# Substitutions in a minibinder against 2-C-methyl-D-erythritol 4-phosphate cytidylyltransferase

The target was 2-C-methyl-D-erythritol 4-phosphate cytidylyltransferase from Bacillaceae.

Target sequence: MHYQAIVLAAGQGKRMQAGHNKQFLTIGQKPLIVHTLNVFDQDPWCASITLVVSKSDRELMQQLLAAQKWTKPINLTEGGSERQESVLMGLEALPDKSGIIFIHDGARPFVTIERLHALAEACLEHRGAILAVPVTDTIKLRRGNRLETMDRGLLWAAQTPQAFDYQLIYDAHVSAKVDGVLGTDDASLVERLDQDVFIVEGSYDNMKLTTPEDLYKAEAFLNGK

Starting binder: DKEDLINKFYAVLYIFYEFVKQGNYDKAEKLVKSYIEKFKKEGLDEEYINVLKYDLKFVQSLK

This is the structural model for those sequences.
Amino acid sequence: MHYQAIVLAAGQGKRMQAGHNKQFLTIGQKPLIVHTLNVFDQDPWCASITLVVSKSDRELMQQLLAAQKWTKPINLTEGGSERQESVLMGLEALPDKSGIIFIHDGARPFVTIERLHALAEACLEHRGAILAVPVTDTIKLRRGNRLETMDRGLLWAAQTPQAFDYQLIYDAHVSAKVDGVLGTDDASLVERLDQDVFIVEGSYDNMKLTTPEDLYKAEAFLNGK
Amino acid sequence: DKEDLINKFYAVLYIFYEFVKQGNYDKAEKLVKSYIEKFKKEGLDEEYINVLKYDLKFVQSLK
């Protein structure tokens, strides 16, 4: 069993919030992105890593990669202005345009190899699968001045990796680009093509580190190991 | 963004000390010289720049 990983670390480096690239945030005395890359580097099922970075971060990321020996080939490529464009650029930069592709947020350093393997197996059977966890909060749908309480027993919070057959995810991204559609994740683009996406239960520990407060949670998690 | 620059500063320190541990003093020196200039241009506070200047002198003394 083998998969190829696309790791997204391009952030939102556009005019809005250039400082929200968290891949260099230190946790456990290492940059966050090093923690994330180490997960895939240690997984025997990972064949290669394609790391997607902003143009402005390329040089620093190259130096970071050079400071450590990696067992997997790491291909560095530049992303676009939106997450969706960065994924397509990662897909086009893959060394092998076939097989199982994992698309993963660089800001999720705590995904486990056990969950990666479960995801790869599900993707082989279903062509598309994602990590997700049951929603724990009551969710309200607001329509103007009206609220509706969602049946949270039916709701899942999507995580990454999201895993797809290469041709399926590539076609989904090309279709979305042609139609000018912007989704919030890769699964939504596949769903647009009336293709089912299978859920593999993830972990509440597979947090995305997006705020300064998340550093405290990440350090506590590392210390509890 | 000030927080972003500080995060990058600590990443440069991490890279610097990994190169030093490996005995890669030329790479460590090149890195720090380059980022002193870049961080000055980007407006990183002088207290952080001074740490890099100290590290530059330190690694130069090992060569």

All structures and changes in binding were computed predictions, and none was checked by experiment.

## Step 1: Y35→F

Y35, on the binder's second helix, packed against target L60 and hydrogen-bonded to its backbone. Y35→F gave a better predicted binder than the starting design and was kept.

F35 lay against target E59 and L60, and hydrogen bonds appeared from binder S34 to target E59 and from binder E3 to target H20. Losing the hydroxyl may have let the ring and its helix settle more comfortably.

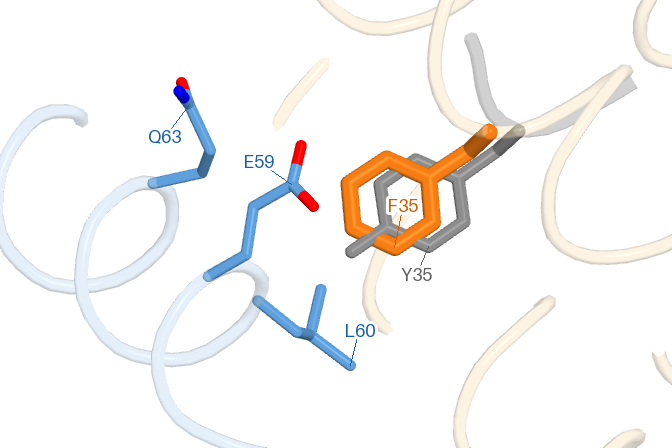
Y35→F, with the old side chain gray, the new one orange, and target E59, L60 and Q63 blue. Throughout, dashed lines are the polar contacts of just the one model drawn; the description keeps to bonds found in a majority of the models.

## Step 2: K2→L, Y10→N, E18→M

Binder K2 had no lasting contact, Y10 grazed target T26, and E18 rested on target A67. Versus the best design so far, the variant was predicted to bind better, and all three substitutions were carried forward.

The new residues had the same contacts, while binder E3 lost its bond to target H20. Methionine plausibly suited alanine's methyl group better than a charged glutamate did, but its effect was not isolated.

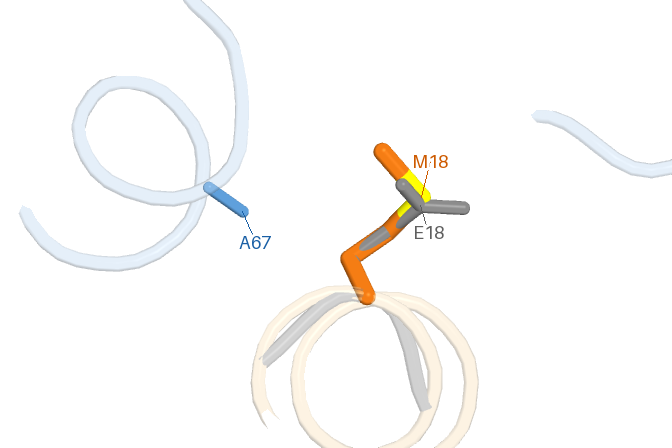
E18→M beside target A67.

## Step 3: D1→A, D4→S, F19→L

Binder F19 packed against target A66 and A67, D4 brushed target N21, and D1 had no stable partner. This variant was modelled as a much weaker binder and was dropped.

None of the new residues held a contact, although binder A11 and M18 picked up target L60 and Q68, respectively. Leucine may have covered the alanines less well than the broad ring, with the other substitutions possibly adding to the loss.

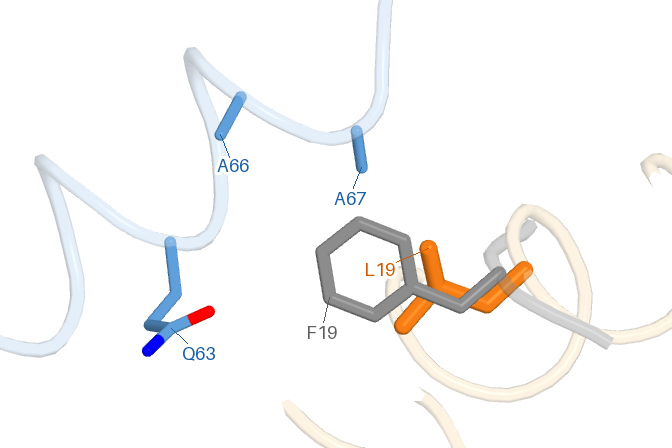
F19→L with target Q63, A66 and A67.

## Step 4: D1→E, L31→M, F35→Y

Binder L31 leaned on target Q63 and F35 on target E59 and L60, while D1 was unengaged. Expected binding was far weaker than for the best design so far, which stayed unchanged.

E1 remained free and M31 still met target Q63. Y35 regained its backbone bond to target L60, but binder S34 lost its bond to target E59. This reversal of step 1 made tyrosine the main suspect.

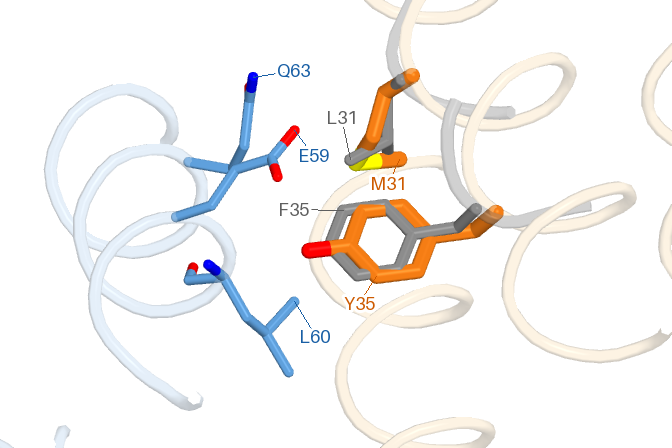
F35→Y and L31→M with target E59, L60 and Q63.

## Step 5: K53→E

K53, on the binder's third helix, lay outside the interface. K53→E was predicted to be on par with the best design so far and was not adopted. Glutamate found no partner either, which probably explained why reversing the charge mattered little.

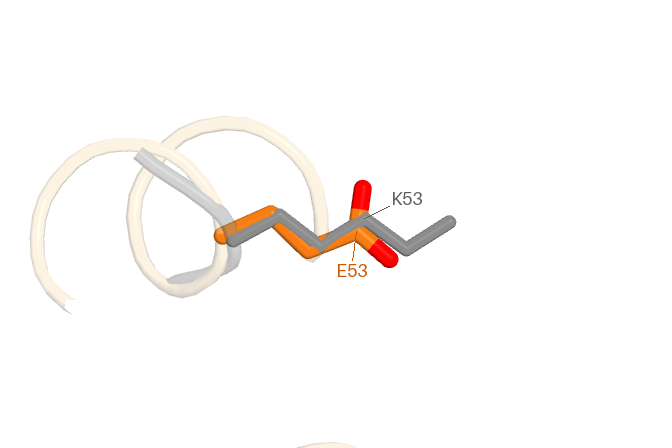
K53→E, with no target residue near enough to draw.

## Step 6: D1→E, F35→Y, K38→A

Binder K38 formed a salt bridge with target E59, F35 sat against target E59 and L60, and D1 held no contact. The variant was computed to bind far worse than the best design so far and was discarded.

Y35 packed only on target L60, E1 and A38 had no partners, and binder S34 lost its hydrogen bond. Giving up the packing, charge pairing and hydrogen bonding around target E59 was the likely cost, though the salt bridge's share could not be separated.

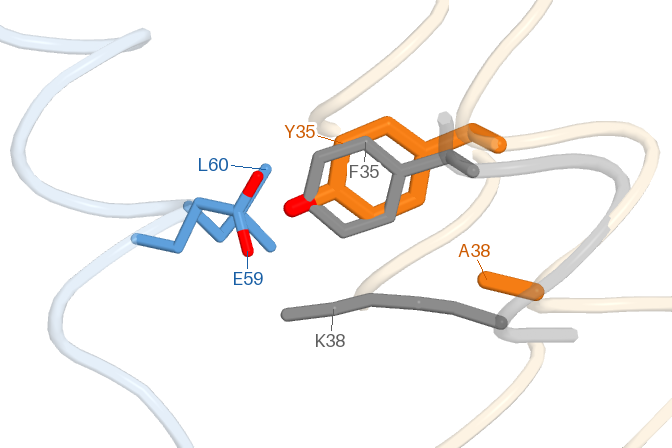
F35→Y and K38→A with target E59 and L60.

## Step 7: Q22→N, N50→D, D55→N

Binder Q22 hydrogen-bonded to the backbone of target A67, whereas N50 and D55 were off the interface. The result was a weaker predicted binder and was set aside.

N22 only skimmed target A67, and the other two stayed out of contact. Asparagine is one methylene shorter than glutamine, so its amide probably fell short of the backbone.

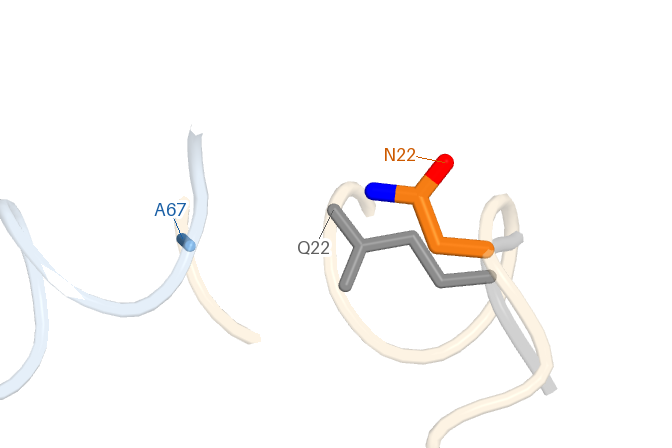
Q22→N beside target A67.

## Step 8: N10→Y, S34→T, F58→Y

Binder N10 grazed target T26, S34 hydrogen-bonded to target E59, and F58 had no regular contact. Binding was expected to be weaker than for the best design so far, so nothing was kept.

Y10 still grazed target T26, T34 lost the hydrogen bond, and Y58 stayed free. The missing bond or the return to tyrosine at position 10 could have contributed, and this step could not distinguish them.

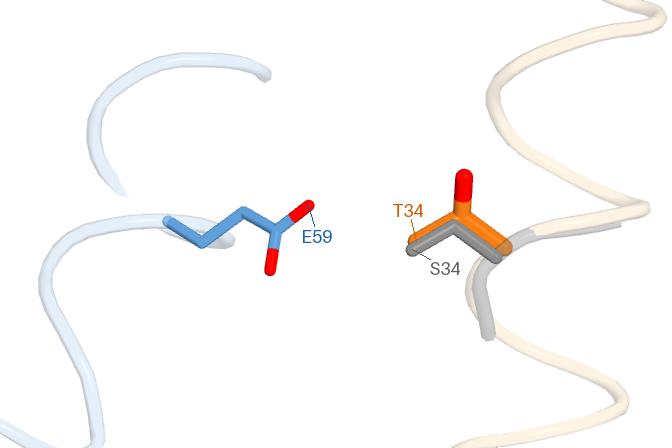
S34→T beside target E59.

## Step 9: D1→S, Y54→K, F58→Y

Neither D1 at the binder's N-terminus nor Y54 and F58 on its third helix consistently touched the target. Together, these substitutions gave a better predicted binder, which became the best design so far.

The replacements made no stable contacts either, so the interface offered no explanation for the gain.

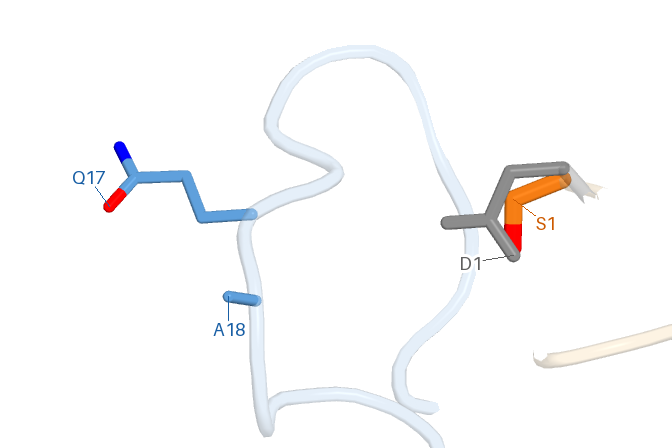
D1→S with target Q17 and A18.

## Step 10: V12→T, S34→T, E37→K

Binder V12 brushed target L60, S34 bonded to target E59, and E37 had no partner. Versus the best design so far, the variant was predicted to bind about equally well and was not taken forward.

T12 and T34 lightly touched target L60 and E59, respectively, and K37 stayed free. The serine's hydrogen bond thus looked dispensable, unless the other substitutions compensated. That shifted suspicion for step 8 toward N10→Y.

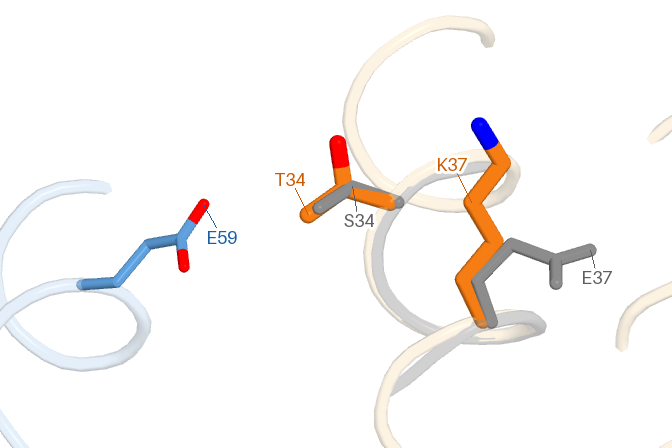
S34→T and E37→K with target E59.

## Step 11: N7→T

N7, on the binder's first helix, packed against target F24 and L25. N7→T alone was modelled as a weaker binder and was rejected.

T7 kept those contacts, but binder K8 came away from target F24, and binder E3 lost a salt bridge it had by then formed with target K22. The β-branched threonine may have shifted this end of the helix.

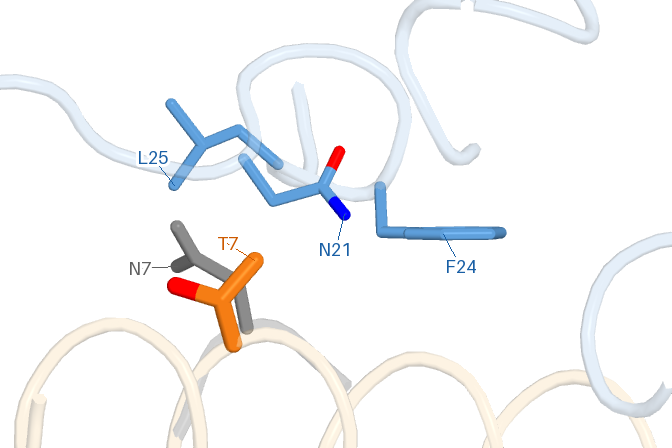
N7→T with target N21, F24 and L25.

## Step 12: V12→T, N24→E, E37→K

Binder V12 lay at the edge of target L60, while N24, in a loop, and E37 were unengaged. Expected binding was on par with the best design so far, which was retained.

T12 kept the slight contact, E24 and K37 found none, and binder I15 gained packing on target L60. As in step 10, position 12 seemed peripheral enough to accept a polar group of similar size.

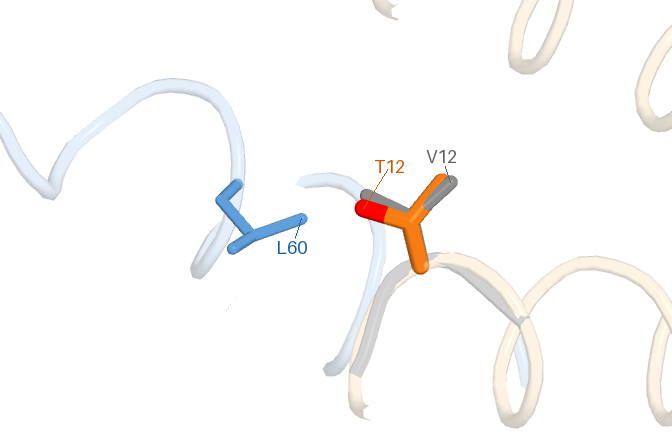
V12→T beside target L60.

## Step 13: L13→V, K41→E, E47→K

These binder residues, one on each helix, had no persistent target contacts. The variant was predicted to be about level with the best design so far and was not kept. The new side chains also stayed off the target, consistent with tolerant positions.

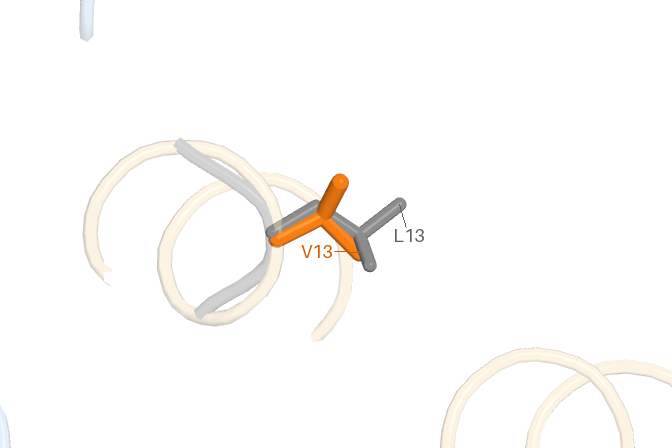
L13→V, with no target residue close enough to show.

## Step 14: F19→L

Binder F19, which covered target A66 and A67, was now replaced on its own. F19→L was computed to bind worse than the best design so far, so phenylalanine stayed.

L19 reached only target A67, suggesting that the larger ring was needed to span both alanines. The loss was milder than in step 3, where the background and accompanying substitutions differed.

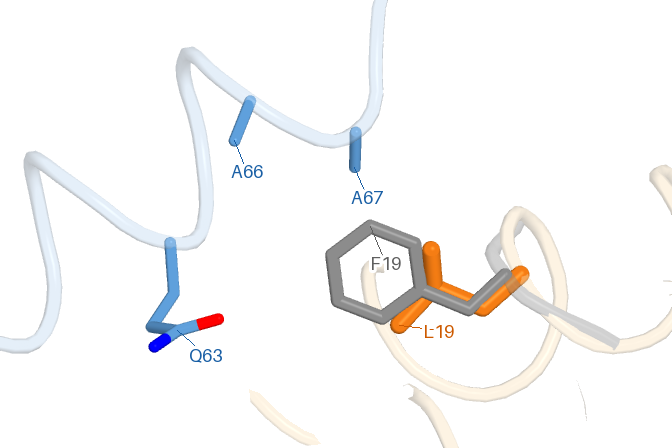
F19→L with target Q63, A66 and A67.

## Step 15: E3→D, A11→N, I15→V

Binder E3 paired with target K22, A11 sat against target F24, and I15 packed on target Q63 and L64. This variant was a far weaker predicted binder and was dropped.

No reliable bound arrangement emerged, so new contacts could not be assigned. Asparagine may have crowded target F24, while aspartate and valine may have been too short for their partners.

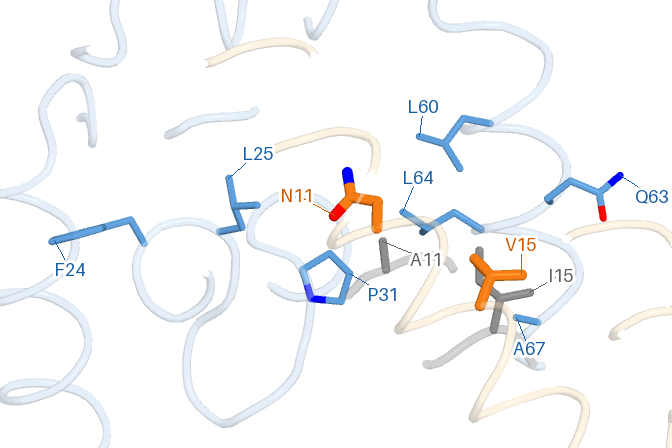
A11→N and I15→V with target F24, L25, P31, L60, Q63, L64 and A67.

## The final design and what the target wanted

The overall best came from step 9 and carried D1→S, K2→L, Y10→N, E18→M, Y35→F, Y54→K and F58→Y. It was predicted to bind far better than the start, with a confidently modelled interface.

Final binder: SLEDLINKFNAVLYIFYMFVKQGNYDKAEKLVKSFIEKFKKEGLDEEYINVLKKDLKYVQSLK

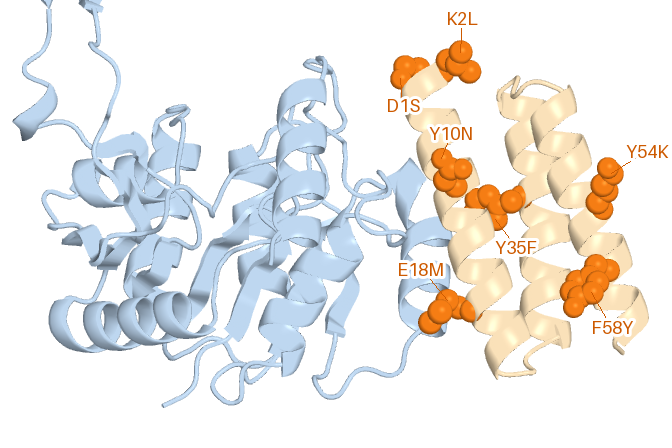
The final complex, with the target pale blue, the binder pale orange, and side chains that differ from the start as orange spheres.

The binder's first helix carried most of the interface. The predictions favored asparagine at 7 against target F24 and L25, and phenylalanine at 19 across target A66 and A67. Grouped substitutions suggested a small residue at 11 against target F24, isoleucine at 15 on Q63 and L64, methionine at 18 on A67, and glutamine at 22 to reach that alanine's backbone. Binder E3 and K8 paired with target K22 and D57, and binder Y14 packed on target K30, P31 and L64, though none was tested alone.

On the second helix, the predictions favored phenylalanine at 35 against target E59 and L60, probably helped by lysine at 38 pairing with E59. Binder L31 packed on target Q63, while the hydrogen bond from binder S34 appeared optional.

The predictions argued against tyrosine at binder position 35, threonine at 7 and leucine at 19. Less directly, they disfavored enlarging 11 or shortening 3, 15, 22 or 38.